Researcher: The target is a SAM domain-containing protein from Rhizophagus. The site is a helical surface with adjoining loops, and my binder is an antibody Fv.

Target: MSSSASTSTDPLFEEVKGYSTEQLITYLQTKIFNFKENDFTILRNQRINGQAIVTMTQKEFSNPPFNFIYELARNLSNLIARLNNQNTSYKCLD

Starting design: VH: QVQLQQSGAELVRPGVSVRISCKGSGYTFTDYVMHWVKQSHAKSLEWIGVINPEKGQTRFNQKFTGKATMTVDKSSSTAYMELARLTSEDSAIYYCARDYNVYLDYWGQGTSVTVSS VL: DIVMTQSHKFMSTSVGDRVSITCKASQDIYAGLAWYQQKPGQSPKLLIYWASKRYTGVPDRFTGSGSGTDYTLTISSVQAEDLALYYCQQSYSTTWTFGGGTKLEIK

Folding the sequences together gives this model.
Amino acid sequence: MSSSASTSTDPLFEEVKGYSTEQLITYLQTKIFNFKENDFTILRNQRINGQAIVTMTQKEFSNPPFNFIYELARNLSNLIARLNNQNTSYKCLD
Amino acid sequence: QVQLQQSGAELVRPGVSVRISCKGSGYTFTDYVMHWVKQSHAKSLEWIGVINPEKGQTRFNQKFTGKATMTVDKSSSTAYMELARLTSEDSAIYYCARDYNVYLDYWGQGTSVTVSS
Amino acid sequence: DIVMTQSHKFMSTSVGDRVSITCKASQDIYAGLAWYQQKPGQSPKLLIYWASKRYTGVPDRFTGSGSGTDYTLTISSVQAEDLALYYCQQSYSTTWTFGGGTKLEIK
């Protein structure tokens, strides 16, 4: 395989993309403090893993089947943007 | 290079409070959550909690609720933990530690707290 | 809370030997496990994360394995500088917990 890694690729981003659903939930709990158990249940039921979540948008999180509240959807979107962009200016979460 | 520099040892009497500082350098302080860990003299490790340095949000081990409080000063890149109403059971080494991929990749040098009558 | 059990508090070995340190979780933690090394007079250092991934700069002789509730840190050829306390730690639950530690002594 050609490596997907480049000088601009964040090693943490590549690790997160490889997460199973349970690994992803473990990671999210450390970064986003306002998750609820029902939110994790939705992620499990939809089988969202690291590869899926890094492509998702705030709008998707706010709509069925997730229906996450605005603050959670925004926090997830900000985290995903930070991981994709390698820029540290907004890596900390609410 | 990443460093976490903690405040010096504390020798105190029962009933007082202490505040431990942890200054981060060599990285963007507000980009990483900061954890606090207690190491007893018997060498057991206990997770105390975590603070988001950008927003100040905290999460605690229930055992330490009411015992420990956490704050940050973003302008000085310093995290603080205050331990209230100290007893001999609080005598320990206290570490701050930076989160890496849900695990603690850099630790402060530790702050020894000794509570004696 | 998830209880992390390291059944051996002390292990004695010789340079060049292979040693395995075990850690058992009271429930499935889905590989949400790290291993730390604490040498005398030092802070803990991260060795292994996600049960089997070696942290940057950690020698190849350290390997992590396991799944479910049973995890192992293996040192394939023990060196004198490996004299340390070794802790496992789970991050799966919202309350992180550590094993009791295993002190590796080198003869």

Modeller: Every verdict on binding comes from a predicted interface, so structures and outcomes alike are computed, not measured. Numbering is sequential along each chain. HC and LC mark the antibody's heavy and light chains; unprefixed residues are the target's.

Researcher: HC Asp31 in CDR-H1 grazes Arg82, and HC Lys55 in CDR-H2 has no steady contact. Would ordering HC D31E+K55Y give me a better binder?

Modeller: Yes, a better predicted binder, and it becomes the working design. HC Glu31 rests against Arg82, and HC Tyr55 hydrogen-bonds to Asn78. HC Glu54 gains a salt bridge to Arg82, and HC Asn52 bonds to the Lys31 backbone. The broader interface probably helps, though either mutation could be responsible.

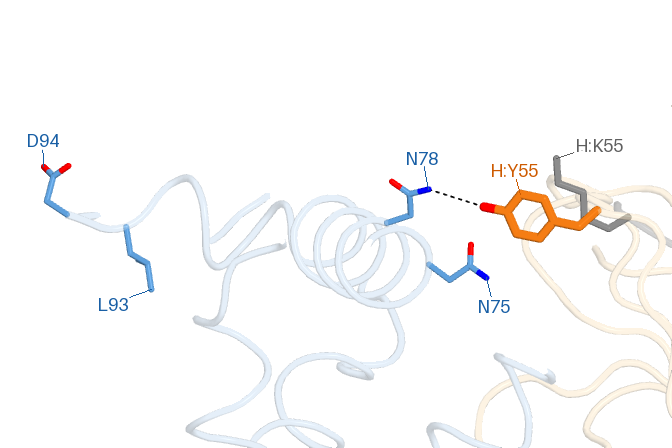
HC K55Y near Asn75 and Asn78, with the old side chain gray, the new orange and target residues blue. The close-ups each come from a single predicted structure, whose polar contacts are dashed; the text counts only contacts that most of the models share.

Researcher: In CDR-H3, HC Asp99 salt-bridges Lys31, and HC Asn101 hydrogen-bonds to Glu15 and Tyr19. LC Tyr30 in CDR-L1 touches Glu22. Will HC D99L+N101L with LC Y30K engage the target more strongly?

Modeller: No, less strongly in the prediction. HC Leu99 meets Thr30, HC Leu101 meets Leu12 and Glu15, and LC Lys30 finds no steady partner. Lost polar bonds and reduced packing around Phe33 may explain it.

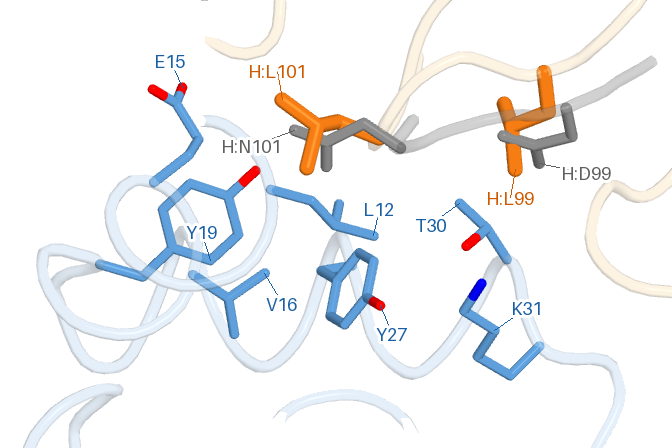
HC D99L+N101L among Leu12, Glu15, Tyr19, Thr30 and Lys31.

Researcher: HC Gln57 touches Phe33 and hydrogen-bonds to Glu71, while LC Tyr92 in CDR-L3 bonds through its backbone to Gln29. Tell me what HC Q57E with LC Y92G does to affinity.

Modeller: It lowers predicted affinity sharply. No reliable pose emerges, so repulsion from Glu71 and a floppier glycine loop are only guesses.

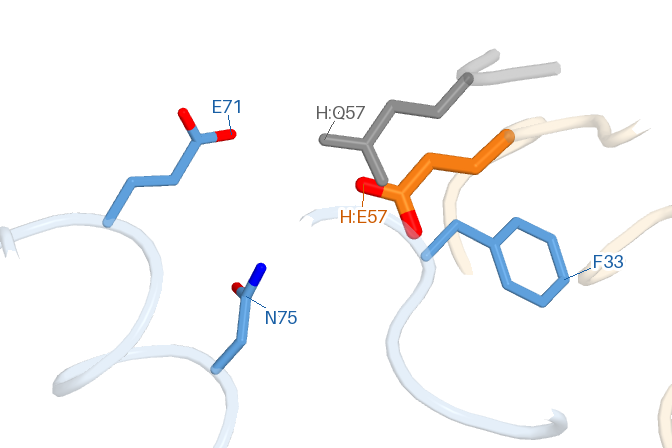
HC Q57E beside Phe33, Glu71 and Asn75.

Researcher: HC Asn52 contacts Lys31 and Phe33, HC Tyr100 touches Leu12, and LC Ser91 skims Thr26. Would HC N52S+Y100A with LC S91Y tighten or loosen the grip?

Modeller: Tighten it, as modelled, so the working design takes all three. HC Ser52 keeps Phe33, HC Ala100 makes little contact, and LC Tyr91 lies against Thr26. LC Lys53 gains a salt bridge to Glu15. Redistributing bulk may seat the loops better, but no single mutation can be credited.

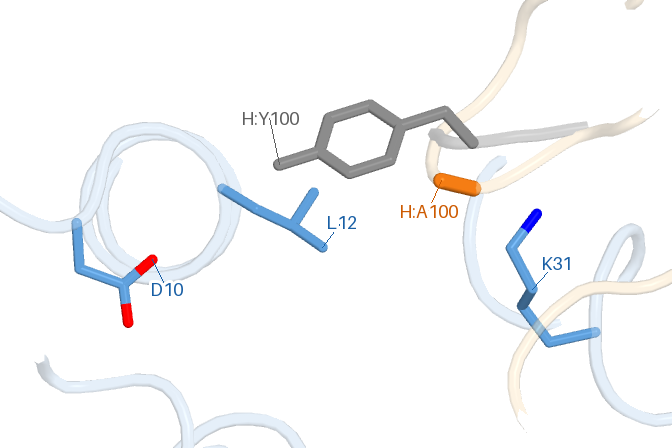
HC Y100A near Asp10, Leu12 and Lys31.

Researcher: HC Met34 lacks steady contact, and HC Asn101 still bonds to Glu15 and Tyr19. Is HC M34I+N101L expected to enhance or reduce affinity?

Modeller: It is expected to reduce it. HC Ile34 stays off the target, while HC Leu101 nestles against Leu12, Glu15 and Tyr27. Leucine cannot replace the amide's hydrogen bonds, which is the likely cost.

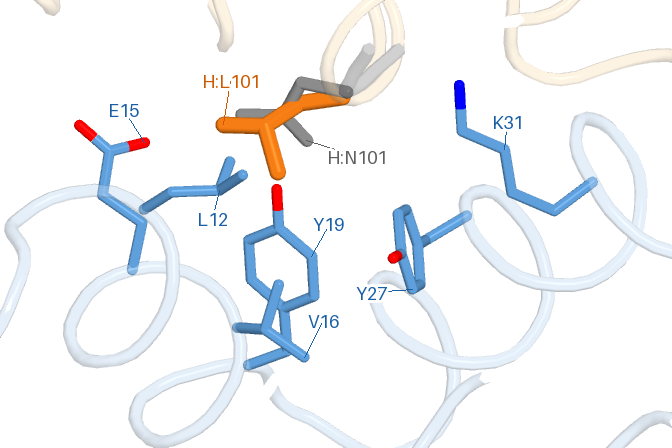
HC N101L among Leu12, Glu15, Tyr19 and Tyr27.

Researcher: HC Asn101 has those bonds, and LC Tyr91 covers Thr26. Would ordering HC N101K with LC Y91L improve my binder?

Modeller: No, this candidate is predicted to be far worse. Its placement is too uncertain for contacts to explain why.

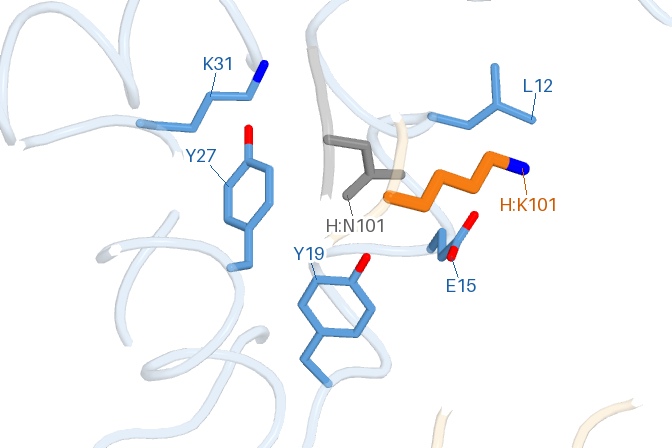
HC N101K near Glu15, Tyr19 and Lys31.

Researcher: HC Glu31 touches Arg82, HC Tyr55 now touches Asn75, and LC Thr95 has no steady partner. Will HC E31D+Y55K with LC T95V engage more strongly?

Modeller: No, less strongly, by prediction. HC Asp31 salt-bridges Arg82, HC Lys55 salt-bridges Glu71, and LC Val95 stays clear. HC Gln57 loses a bond to the Phe33 backbone, but the contacts explain the decline poorly.

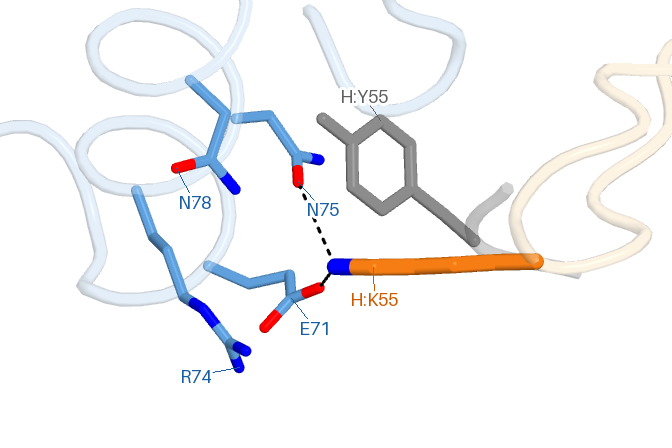
HC Y55K beside Glu71, Arg74 and Asn75.

Researcher: With HC Glu31 against Arg82 and HC Asn101 bonded to Glu15 and Tyr19, tell me what HC E31D+N101H does to affinity.

Modeller: Computed affinity falls steeply. HC Asp31 only brushes Ser89, and HC His101 contacts Leu12 and Tyr27 without either side-chain bond. Those losses, plus the broken bridge from HC Glu54 to Arg82, probably contribute.

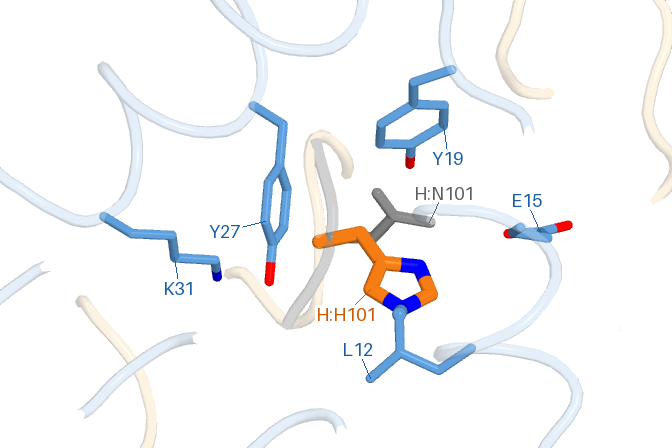
HC N101H among Leu12, Glu15, Tyr19 and Tyr27.

Researcher: HC Gly56 has no steady contact, and HC Asp99 pairs with Lys31. Would HC G56D+D99L tighten or loosen the grip?

Modeller: It tightens the predicted grip, and both join the working design. HC Asp56 stays off the target, while HC Leu99 presses against Thr30 and Lys31, plausibly suiting their nonpolar portions. The pose shifts, giving up contacts with Arg82 and Asn75. HC Tyr32 reaches Ser8 and Thr9, and HC Asn101 bonds backbone to backbone with Thr9. HC D99L also featured in a losing candidate, so context appears to matter.

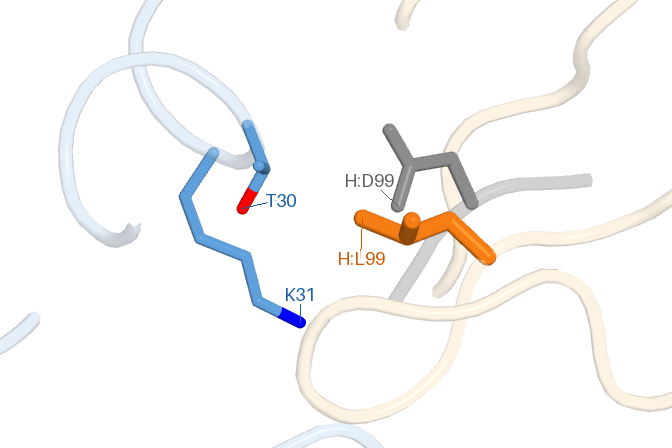
HC D99L beside Thr30 and Lys31.

Researcher: HC Val102 touches Tyr27, LC Lys53 pairs with Glu15, and LC Tyr92 hydrogen-bonds to Glu22 and Arg44. Should HC V102I with LC K53S+Y92I enhance or reduce affinity?

Modeller: A large reduction is expected. HC Ile102 touches Thr26 and Tyr27, but LC Ser53 loses the salt bridge and LC Ile92 the hydrogen bonds. Extra packing apparently cannot compensate.

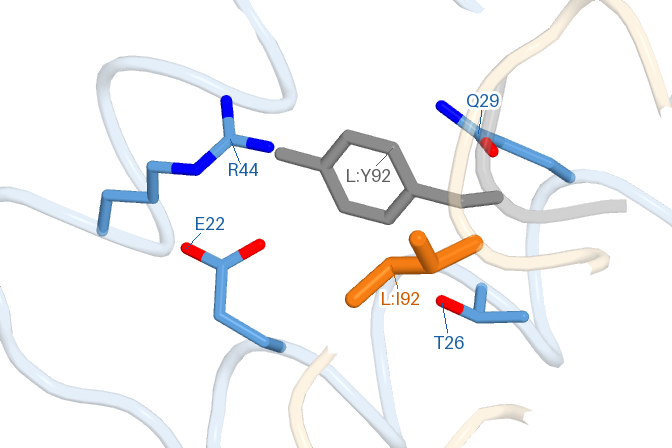
LC Y92I near Glu22, Gln29 and Arg44.

Researcher: HC Glu31 now grazes Thr9, HC Ser52 touches Phe33, and HC Asn101 contacts Thr9 and Pro11. Would ordering HC E31L+S52M+N101V give me a better binder?

Modeller: No, a much worse one, as modelled. HC Leu31 lacks a partner, HC Met52 touches Lys31 and Phe33, and HC Val101 meets Tyr27 instead. Losing the Thr9 bond and the bridge from LC Lys53 to Glu15 may be responsible.

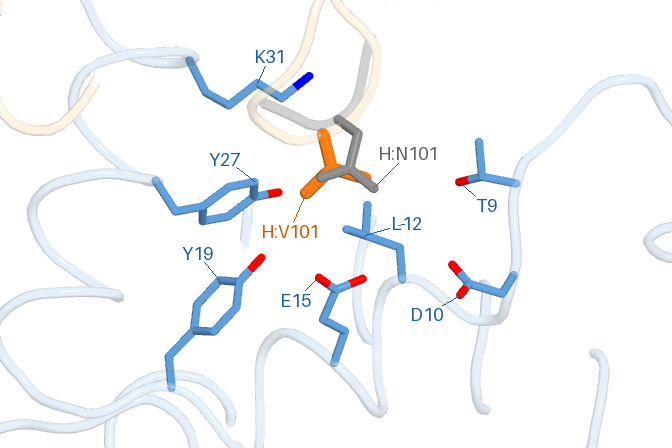
HC N101V near Thr9, Glu15 and Tyr27.

Researcher: HC Thr58 skims Phe33, HC Arg98 skims Ser6, and HC Tyr106 makes no steady contact. Will HC T58F+R98H+Y106L engage more strongly?

Modeller: No, far less strongly in the prediction, with no dependable pose. These residues might support loop shape, but their contacts offer no explanation.

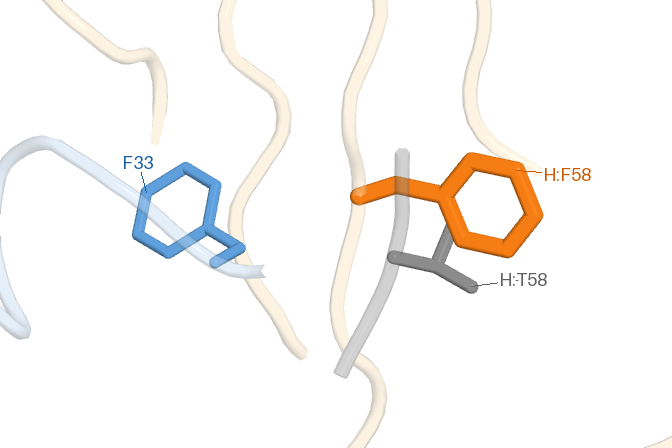
HC T58F beside Phe33.

Researcher: HC Ser52 rests on Phe33, and HC Ala100 brushes Ser8 and Thr9. Tell me what HC S52D+A100Y does to affinity.

Modeller: It greatly lowers predicted affinity. The pose shifts, with HC Asp52 against Ile32 and HC Tyr100 contacting Ser8, Thr9 and the Asp10 backbone. HC Val33 and HC Val50 leave Phe33, perhaps because a charge suits that hydrophobic cluster poorly.

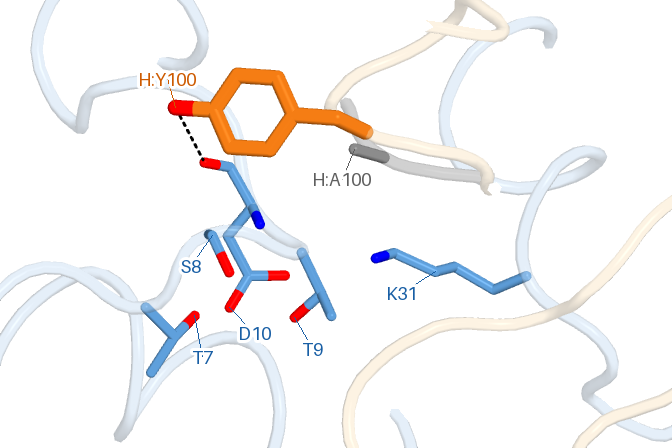
HC A100Y near Ser8, Thr9 and Asp10.

Researcher: HC Arg59 bonds to the Gln29 backbone, HC Asn101 holds Thr9, and HC Tyr106 sits clear. Would HC R59Y+N101F+Y106M tighten or loosen the grip?

Modeller: Loosen it greatly, by prediction. HC Phe101 lies among Leu12, Glu15, Tyr19 and Tyr27, while the other two make no steady contact. The lost Gln29 and Thr9 bonds probably outweigh that packing.

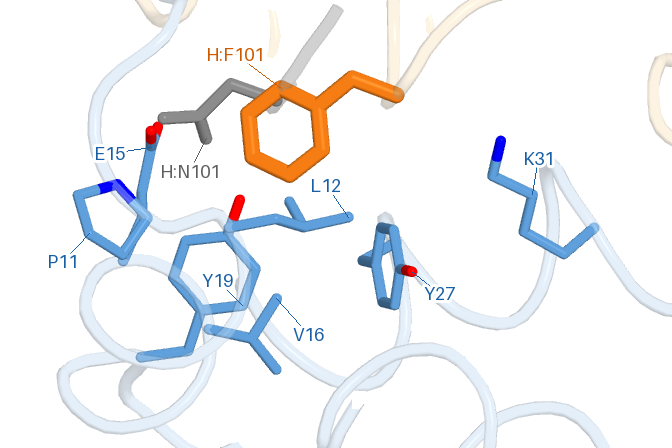
HC N101F among Leu12, Glu15, Tyr19 and Tyr27.

Researcher: HC Leu99 covers Thr30 and Lys31, and HC Asn101 contacts Thr9 and Pro11. Is HC L99A+N101Y expected to be enhancing or reducing?

Modeller: Expected to be strongly reducing. HC Ala99 loses contact, and HC Tyr101 keeps Pro11 but bonds to Tyr19 instead of Thr9. Alanine seems too short, and tyrosine may displace the loop.

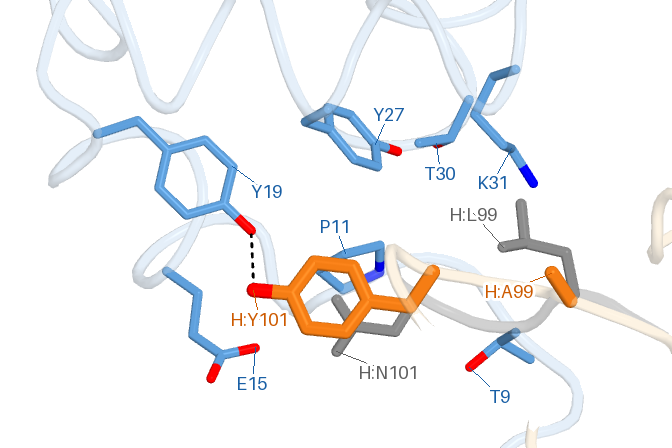
HC L99A+N101Y near Thr9, Tyr19, Thr30 and Lys31.

Researcher: HC Tyr32 spans Ser8 and Thr9, where HC Asn101 also bonds. Would ordering HC Y32L+N101E improve my binder?

Modeller: No, it is predicted to be worse. HC Leu32 keeps only Thr9. HC Glu101 bonds to Tyr19 and Lys31 but loses Thr9 and sits near Glu15, where like charges probably repel.

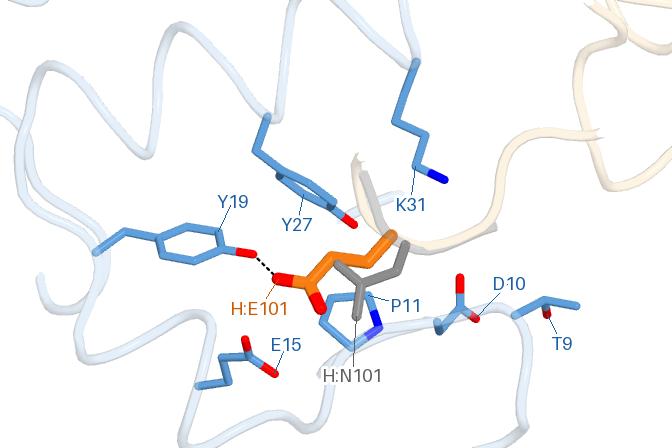
HC N101E near Thr9, Glu15 and Tyr19.

Researcher: HC Tyr106 has no steady partner, and LC Tyr30 leans on Glu22. Will HC Y106R with LC Y30A engage more strongly?

Modeller: No, less strongly, as computed. HC Arg106 stays clear, LC Ala30 hardly reaches Glu22, and LC Tyr92 loses its Arg44 bond. The ring of LC Tyr30 may brace this edge.

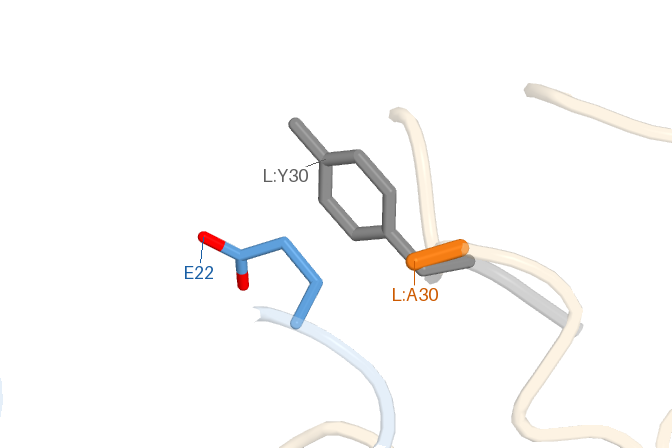
LC Y30A beside Glu22.

Researcher: Which design is best overall?

Modeller: The one carrying HC D31E+N52S+K55Y+G56D+D99L+Y100A and LC S91Y. It is predicted to bind far better than the start, with a confidently modelled interface.

Final design: VH: QVQLQQSGAELVRPGVSVRISCKGSGYTFTEYVMHWVKQSHAKSLEWIGVISPEYDQTRFNQKFTGKATMTVDKSSSTAYMELARLTSEDSAIYYCARLANVYLDYWGQGTSVTVSS VL: DIVMTQSHKFMSTSVGDRVSITCKASQDIYAGLAWYQQKPGQSPKLLIYWASKRYTGVPDRFTGSGSGTDYTLTISSVQAEDLALYYCQQYYSTTWTFGGGTKLEIK

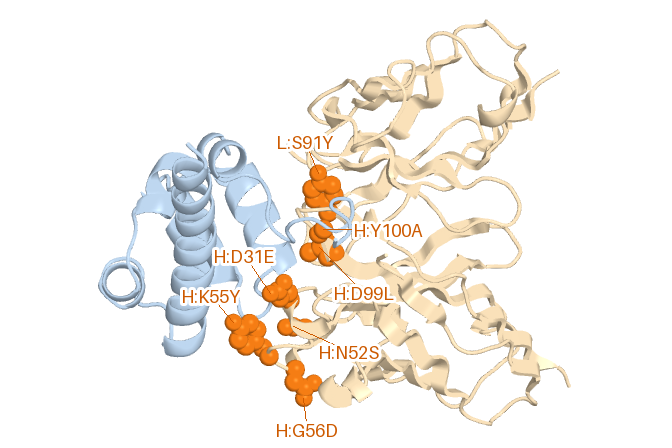
The final complex, target pale blue and binder pale orange, with side chains that differ from the start as orange spheres.

Researcher: What does this target want from a binder?

Modeller: The predictions favor compact, uncharged side chains around Phe33, namely HC Val33, HC Val50 and HC Ser52. They favor aliphatic packing from HC Leu99 on Thr30 and Lys31, and from HC Val102 on Tyr27. Aromatics cover the flanks: HC Tyr32 at Ser8 and Thr9, LC Tyr30 at Glu22, and LC Trp50 and LC Tyr91 around Thr26.

The favored polar links join HC Asn101 to Thr9, HC Gln57 to Glu71, HC Arg59 to Gln29, LC Lys53 to Glu15, and LC Tyr92 to Glu22 and Arg44. Because mutations come in groups, individual preferences remain inferences. Still, the predictions argue against trading these links for bulk, putting acids against Phe33, or replacing HC Asn101, since every candidate that replaces it fares worse.